# Mutating a minibinder against a type IV Mrr restriction endonuclease protein

The target is a bacterial restriction endonuclease type IV Mrr domain-containing protein.

Target sequence: MLTENDVIDRVCRYLKDTGWHIVSRATTTQTGYDIVATRQGVSAVELRVEAKGGTSSKQTTARFGKPFTSGQVPVHVAQALCTAIAMQAQPTQHGVVRVAMAFPDTKGHRKHVDRIEQGLRRLGVGVFWVDETGEVTVDAPWDV

Starting binder sequence: SLEERARRVADRFSDKEEFSLAAFIRAVDEEFAGQPPSRKERAQVLALAYAQLMGSDDLPREDLIELGRYMLKVQGPLSQ

Co-folded model of the target and the binder:
């Protein structure tokens, strides 16, 4: 089961492999973004990603290292969505902002993201899926 | 449950009540009438209700964006 850091790491690898430069990841608090990446090209693009894991990474919880319950998954999806919309509204020094969420590719996460799919399309929010083998797939209304 | 509270709030704005940010915030707070929620519980209900409204096509894009900006304040800084 993937932690949030596992999800971040795999998305960062995918982005590097597909031509993005990673500006920052989870360890920076100045921007609040789990991943910030830029792409070189005709027009500058800044991608901001909010990630959630499938297991608790906080050592102080009774469930550290265990899968989140089915009741926690919709909360995590909703929280990530709110963060993504907030990230989209913040200024950039680059030309275009793209935002996405990232989740473990599980039936639970898929179910709850499907419920908000139309809103994600309307607001331009992408989704990165990370499976247990580390493979990443992307559902985005913009080009990756 | 927090999900049931959130569902009731979101349902008010599907076809029943005219949406405004103030009305949405009030609706969430009314779900906790009688005993104030923790900051975390309130933020979770707000987020869940927002996600349901996103999925229903009941609000225009501008209202969804305005609500999302409010949610930033509720969840705390995004490292700002």
């Amino acid at each position: 089961m993937l932690t949030e850091n596992d999800v971040i790491d795999r998305v960062c690898r995918y982005l590097k492999d597909t031509g993005w430069h990673i500006v920052s990841r989870a360890t920076t608090t100045q921007t609040g973004y789990d991943i910030v990446a830029t792409r070189q090209g005709v027009s500058a693009v800044e991608l901001r990603v909010e990630a959630k894991g499938g297991t608790s990474s906080k050592q102080t919880t009774a469930r550290f290292g265990k899968p989140f319950t089915s009741g926690q998954v919709p909360v995590h999806v909703a929280q990530a969505l709110c963060t993504a919309i907030a990230m989209q509204a913040q200024p950039t020094q680059h030309g275009v902002v793209r935002v996405a969420m990232a989740f473990p590719d599980t039936k639970g996460h898929r179910k709850h993201v499907d419920r908000i799919e139309q809103g994600l399309r309307r607001l331009g929010v992408g989704v990165f899926w990370v499976d247990e083998t580390g493979e990443v797939t992307v559902d985005a209304p913009w080009d990756v | 449950s927090l999900e049931e509270r959130a569902r009731r709030v979101a349902d008010r704005f599907s076809d029943k009540e005219e949406f405004s940010l103030a009305a949405f915030i009030r609706a969430v707070d009314e779900e906790f009438a009688g005993q104030p929620p923790s900051r975390k519980e309130r933020a979770q209900v707000l987020a869940l209700a927002y996600a349901q409204l996103m999925g229903s096509d009941d609000l225009p894009r501008e209202d969804l964006i305005e609500l999302g900006r409010y949610m930033l304040k509720v969840q705390g800084p995004l490292s700002q």

All structures and binding outcomes described here come from computational prediction rather than experiment.

## 1. Gln44 to Asn and Met54 to Val

This mutant scores far above the starting design. Both positions lie on the binder's third helix. Asn44 keeps the glutamine's contact with target Val75 and adds a hydrogen bond to target Gln79. Val54 stays against the target's Leu81, Gly119 and Leu123, but gives up the methionine's contact with Leu120 and its backbone hydrogen bond to Gly119.

A compact, branched side chain may suit this hydrophobic patch, although the new bond at position 44 could also explain the gain. Both mutations go into the running best.

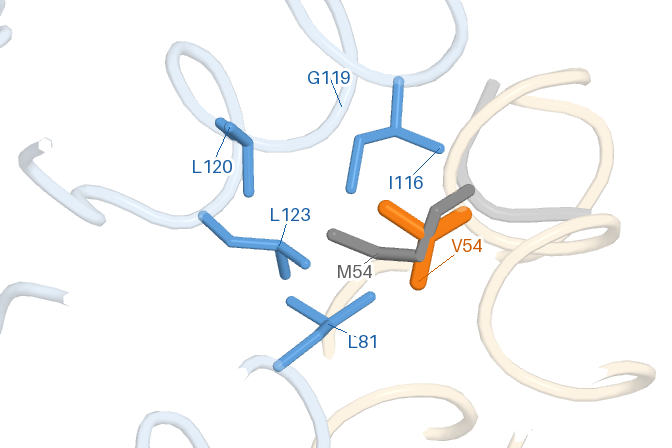
Binder Met54 to Val beside target Leu81, Ile116, Gly119, Leu120 and Leu123, with the old side chain in gray, the new one in orange and target residues in blue. These views use one predicted model apiece and draw its polar contacts as dashes; the description keeps to bonds found in a majority of the models.

## 2. Ala51 to Asn, Leu59 to Met and Leu78 to Met

The modelled interface deteriorates sharply, and the binder can no longer be placed reliably. In the running best, Ala51 on helix 3 rests against target Ala78, the backbone of loop residue Leu59 bonds to target Arg122, and Leu78 has no lasting hold on the target. Putting a polar amide against a methyl group is a plausible cost, but without a trustworthy structure this remains a guess. None of the mutations is kept.

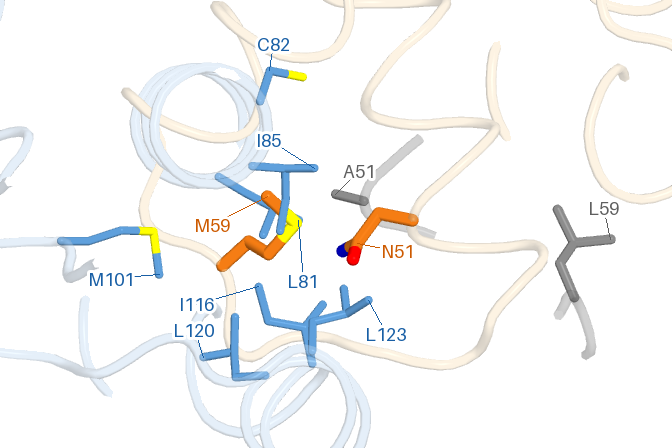
Binder Leu59 to Met and Ala51 to Asn, overlaid on the earlier design's pose near target Leu81, Cys82, Ile85, Met101, Ile116, Leu120 and Leu123.

## 3. Asp57 to Asn and Gln75 to Arg

This pair scores about level with the running best. Neutralizing loop residue Asp57 removes its salt bridge to target Arg122 and leaves only a glancing contact. On helix 4, Arg75 hydrogen-bonds to target Thr83 and the backbone of Gln79, where the glutamine only grazed the surface. A loss and a gain may be cancelling, or neither may matter much. The running best is unchanged.

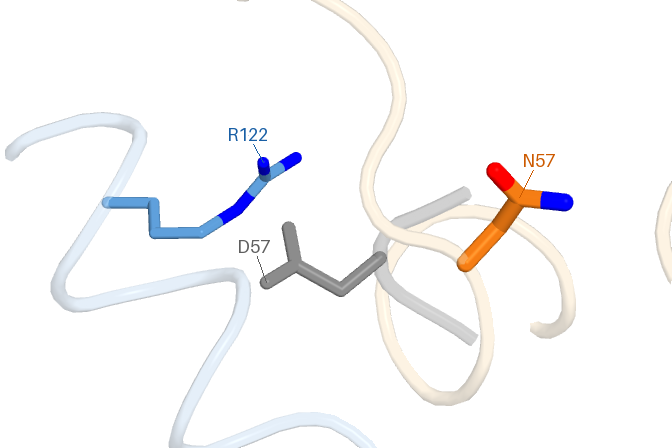
Binder Asp57 to Asn beside target Arg122.

## 4. Gly55 to Phe, Asp57 to Tyr and Gly68 to Tyr

With these mutations the design falls far below the running best, and no dependable complex emerges. Binder Gly55 had skimmed target Arg115 and Ile116, while Gly68 had skimmed Cys82, Ile85 and Ala86. Glycines that close to the target probably leave little room for aromatic rings. Tyr57 also lacks the charge needed for a salt bridge with target Arg122. The mutant is discarded.

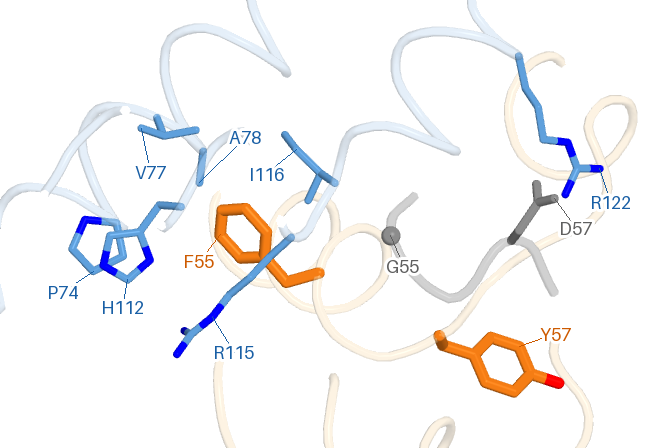
Binder Gly55 to Phe and Asp57 to Tyr, with target Pro74, Val77, Ala78, His112, Arg115, Ile116 and Arg122.

## 5. Asn44 to Leu and Asp57 to Trp

The mutant scores far below the running best. Leu44 cannot make the asparagine's hydrogen bond to target Gln79 and only brushes Val75. Trp57 loses the salt bridge and hardly meets target Arg122. Polar interactions have thus been traded for hydrophobic groups that find little to lie against. Since mutant 3 gave up the salt bridge at no net cost, that loss alone may not explain the drop. Neither mutation is retained.

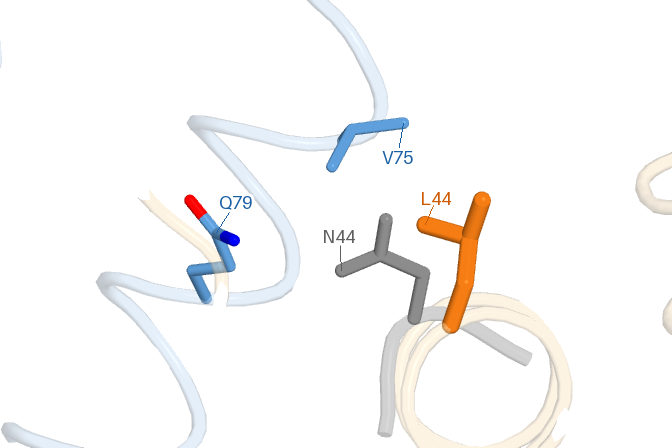
Binder Asn44 to Leu beside target Val75 and Gln79.

## 6. Val54 to Leu and Leu78 to Pro

Here the modelled interface deteriorates greatly. Leu54 keeps the valine's partners and also reaches target Ile116, while binder position 78 stays free of any steady contact. The contacts therefore offer no clear explanation. Leucine may crowd its site, or proline may restrict the loop that follows helix 4. The running best stands.

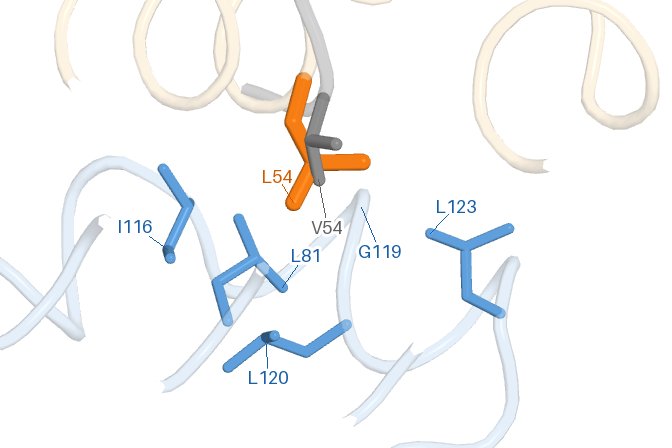
Binder Val54 to Leu among target Leu81, Ile116, Gly119, Leu120 and Leu123.

## 7. Leu48 to Phe and Pro60 to Thr

This design lands far below the running best. Phe48, on helix 3, meets the same target residues as the leucine, Pro74 and Val75, so the ring gains no new partner. Thr60 loses the proline's faint contact with target Arg122, and the surrounding loop engages that arginine differently: Ser56 gains a backbone hydrogen bond while Asp57 loses its close packing. Either the bulk at 48 or a looser loop could be responsible, and both mutations are dropped.

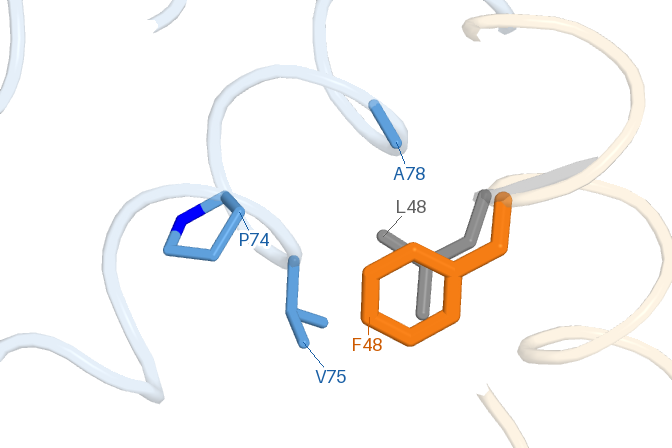
Binder Leu48 to Phe beside target Pro74, Val75 and Ala78.

## 8. Ala47 to Thr and Leu72 to His

The modelled interface improves. Thr47, on helix 3, keeps the alanine's contact with target Ala78 and extends to Gln79. On helix 4, His72 lies against target Cys82 and Thr83 as well as Ala86, the leucine's partner. Target Gln79 now hydrogen-bonds to binder Gln75 instead of Asn44, and binder Glu3 gains a salt bridge to target Arg115.

Both new side chains combine packing surface with a polar group, which plausibly suits this partly polar face of the target helix. Their contributions cannot be separated, and both join the running best.

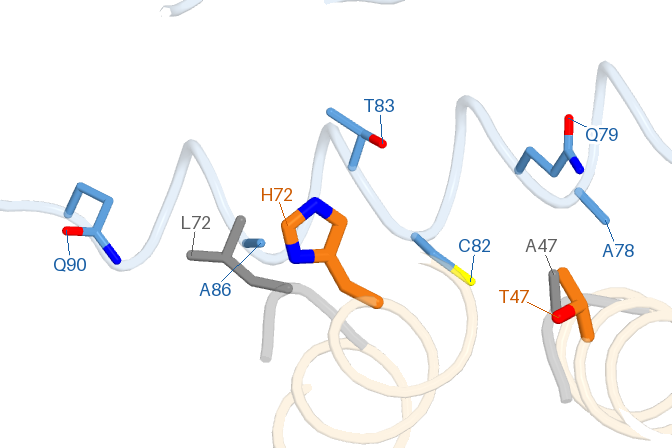
Binder Leu72 to His and Ala47 to Thr along target Ala78, Gln79, Cys82, Thr83, Ala86 and Gln90.

## 9. Asn44 to Phe and Arg61 to Glu

The pair scores far below the running best. Phe44 touches target Val75 just as the asparagine did, but the bond between binder Gln75 and target Gln79 disappears. On helix 4, Glu61 exchanges the arginine's hydrogen bond to the backbone of target Arg122 for a contact with Leu123. Either change could be costly, though this is the second hydrophobic residue at 44 to accompany a large drop. The mutant is set aside.

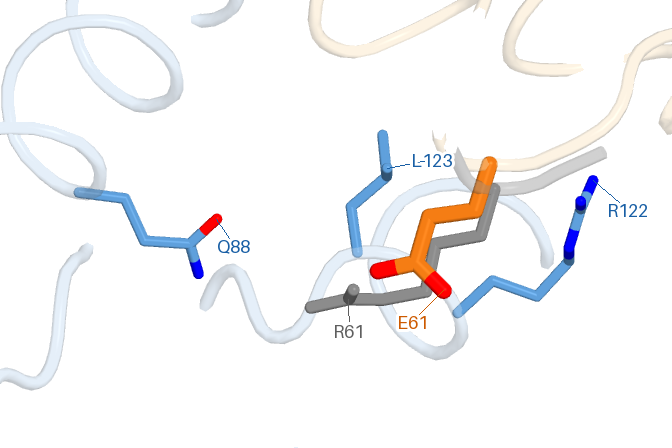
Binder Arg61 to Glu near target Gln88, Arg122 and Leu123.

## 10. Ala51 to Phe, Arg61 to Met and Ile65 to Leu

A steep deterioration of the modelled interface follows. Phe51 reaches beyond target Ala78 to Val77, His112 and Ile116. Met61 lies along target Arg122 and Leu123 without the arginine's hydrogen bond, and Leu65 sits more firmly on Ile85 and Leu123 than the isoleucine did.

Elsewhere, binder Glu3, Arg69 and Gln75 lose their interactions with target Arg115, Ala89 and Gln79, respectively. The added packing may come at the price of shifting the binder as a whole. Nothing is carried forward.

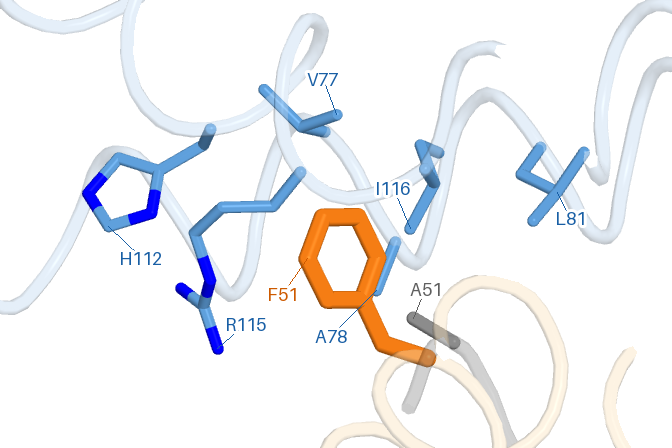
Binder Ala51 to Phe among target Val77, Ala78, Leu81, His112, Arg115 and Ile116.

## 11. Arg26 to Ala, Arg61 to Glu and Met71 to Ala

This mutant scores above the running best. Position 26, on helix 2, has no steady target contact before or after. Ala71 preserves the methionine's contact with target Cys82 using a much smaller side chain, and Glu61 again trades the backbone bond to target Arg122 for contact with Leu123. Binder Glu3 loses its salt bridge.

The contacts do not account for the gain, though a more negative binder might suit the target's nearby arginines. Glu61 is evidently acceptable in this setting, which shifts suspicion in mutant 9 toward Phe44. All three mutations enter the running best.

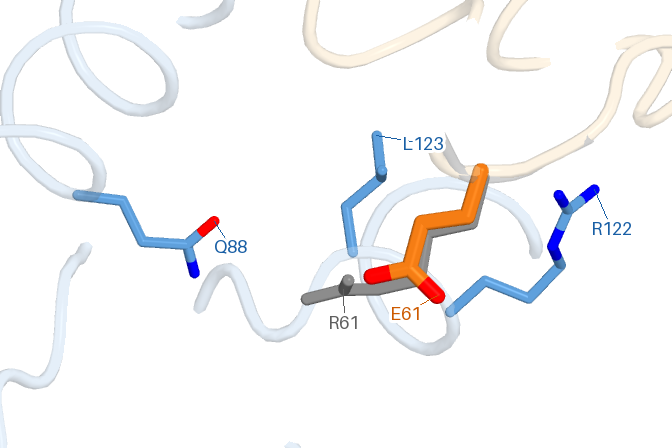
Binder Arg61 to Glu with target Gln88, Arg122 and Leu123.

## 12. Val54 to Ile and Gln75 to Glu

Conservative as they look, these mutations put the design far below the running best. Ile54 touches the same target residues as the valine, and Glu75 keeps the glutamine's hydrogen bond to target Gln79. Nearby, binder Thr47 shifts from target Ala78 to Cys82, and Asp57 loses its packing against Arg122. The extra carbon at 54 may nudge helix 3, or a negative charge at 75 may be costly to shield from water. Neither is kept.

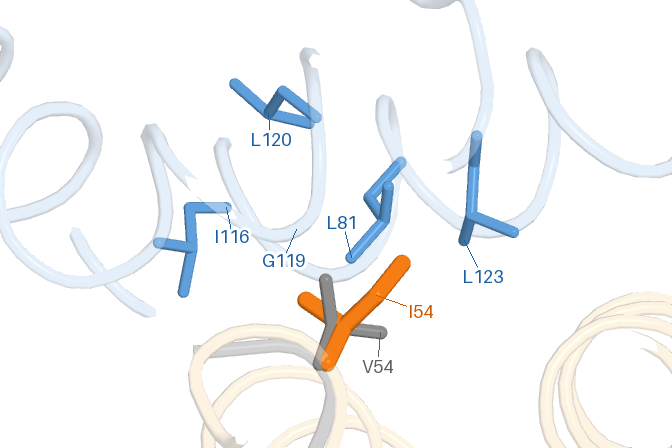
Binder Val54 to Ile among target Leu81, Ile116, Gly119, Leu120 and Leu123.

## 13. Leu48 to Met and Val54 to Tyr

The modelled interface deteriorates severely, leaving the binder's position uncertain. Leu48 had covered target Pro74 and Val75, and Val54 had nestled against Leu81, Gly119 and Leu123. Methionine is similar in size to leucine, so the likelier problem is a large, polar-tipped tyrosine in a site that valine already fills. The running best remains in place.

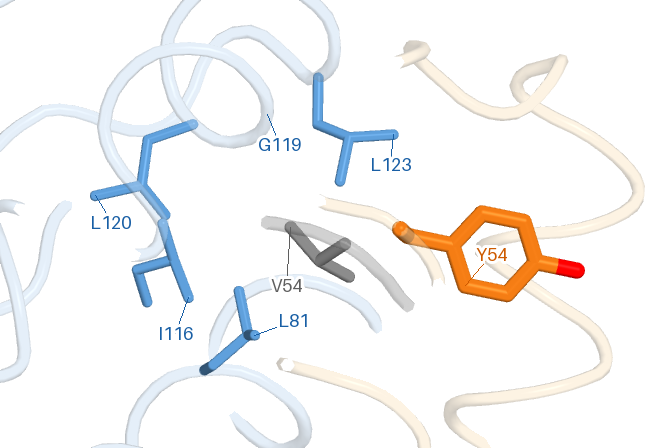
Binder Val54 to Tyr, overlaid on the earlier design's pose near target Leu81, Ile116, Gly119, Leu120 and Leu123.

## 14. Tyr50 to Ile and Pro60 to Asp

The result is far below the running best. On helix 3, the ring of Tyr50 spans target Leu81 and Cys82, whereas isoleucine reaches only Cys82. Asp60 loses the proline's light touch on target Arg122, and binder His72 comes away from Cys82. Uncovering Leu81 is a plausible penalty, but so is losing the loop's proline, which was also replaced in mutant 7. Both mutations are left behind.

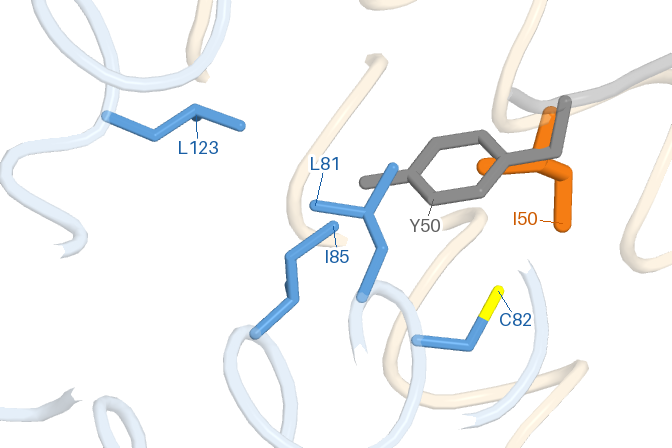
Binder Tyr50 to Ile beside target Leu81, Cys82, Ile85 and Leu123.

## 15. Tyr50 to Val, Ala51 to Ile and Arg69 to Met

This combination scores below the running best. Val50 also keeps target Cys82 and loses Leu81, but Ile51 now reaches Leu81, along with Val77, Ile116 and the alanine's partner, Ala78. On helix 4, Met69 touches target Ala89 as the arginine did. Ile51 may partly stand in for the missing ring, which would fit a milder drop than in mutant 14, although Pro60 is also intact here. The mutant is not adopted.

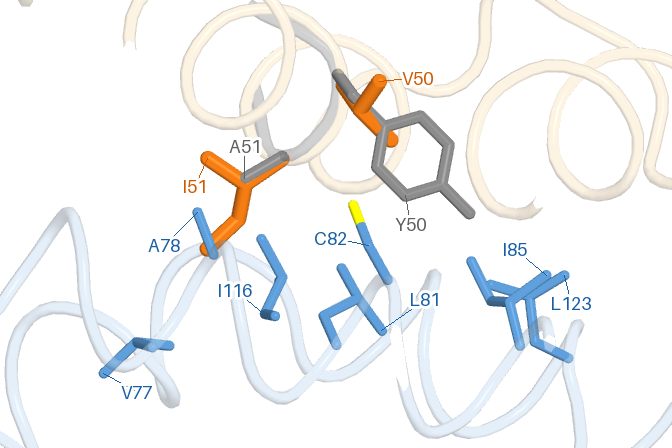
Binder Ala51 to Ile and Tyr50 to Val, with target Val77, Ala78, Leu81, Cys82, Ile85, Ile116 and Leu123.

## 16. Ala51 to Phe and Val54 to Leu

The modelled interface deteriorates. Phe51 again extends from target Ala78 to Val77, His112 and Ile116, and Leu54 adds Ile116 to the valine's partners. Both enlarged side chains press toward the same target residue, so crowding is a reasonable inference. Touching more of the target has not helped, and neither mutation is kept.

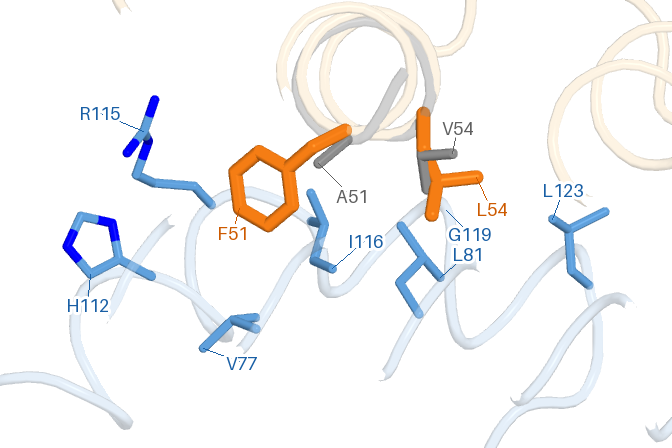
Binder Val54 to Leu and Ala51 to Phe, with target Val77, Leu81, His112, Arg115, Ile116, Gly119 and Leu123.

## The best design and what the target wants

Mutant 11 is the best overall, scoring far above the start with a confidently predicted interface. It carries Arg26 to Ala, Gln44 to Asn, Ala47 to Thr, Met54 to Val, Arg61 to Glu, Met71 to Ala and Leu72 to His.

Final binder sequence: SLEERARRVADRFSDKEEFSLAAFIAAVDEEFAGQPPSRKERANVLTLAYAQLVGSDDLPEEDLIELGRYAHKVQGPLSQ

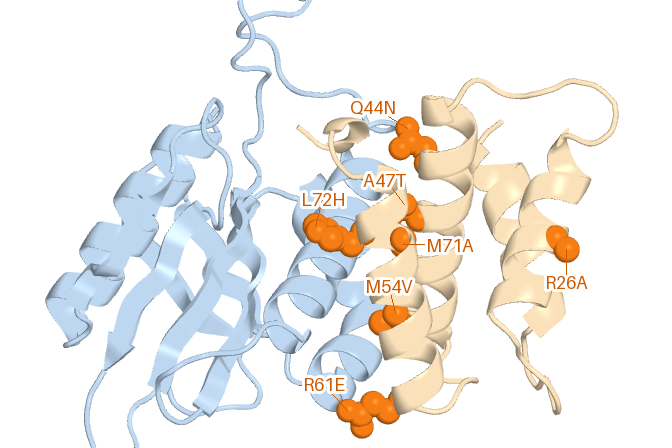
The final complex, with the target in pale blue, the binder in pale orange and the side chains that differ from the start as orange spheres.

Since mutations always came in groups, preferences at single positions are inferences. On binder helix 3, the predictions favor a closely fitted, largely hydrophobic face: Leu48 over target Pro74 and Val75, Thr47 and a small Ala51 against Ala78, the Tyr50 ring across Leu81 and Cys82, and a compact Val54 against Leu81, Gly119 and Leu123.

On helix 4, they favor a small Ala71 at target Cys82, with His72 and Gln75 supplying both packing and hydrogen bonds to Thr83 and Gln79, respectively. Glu61, Ile65 and Arg69 extend this face over target Leu123, Ile85 and Ala89. In the binder's loops, Asp57 and the Leu59 backbone hold target Arg122, although the salt bridge may be replaceable, and the Ser79 backbone bonds to target Lys52.

The predictions disfavor designs that enlarge binder Ala51 or Val54, put rings in place of Gly55 and Gly68, shrink Tyr50, replace Pro60 or make position 44 hydrophobic. Above all, they favor a snug fit with well-placed polar groups over added hydrophobic bulk.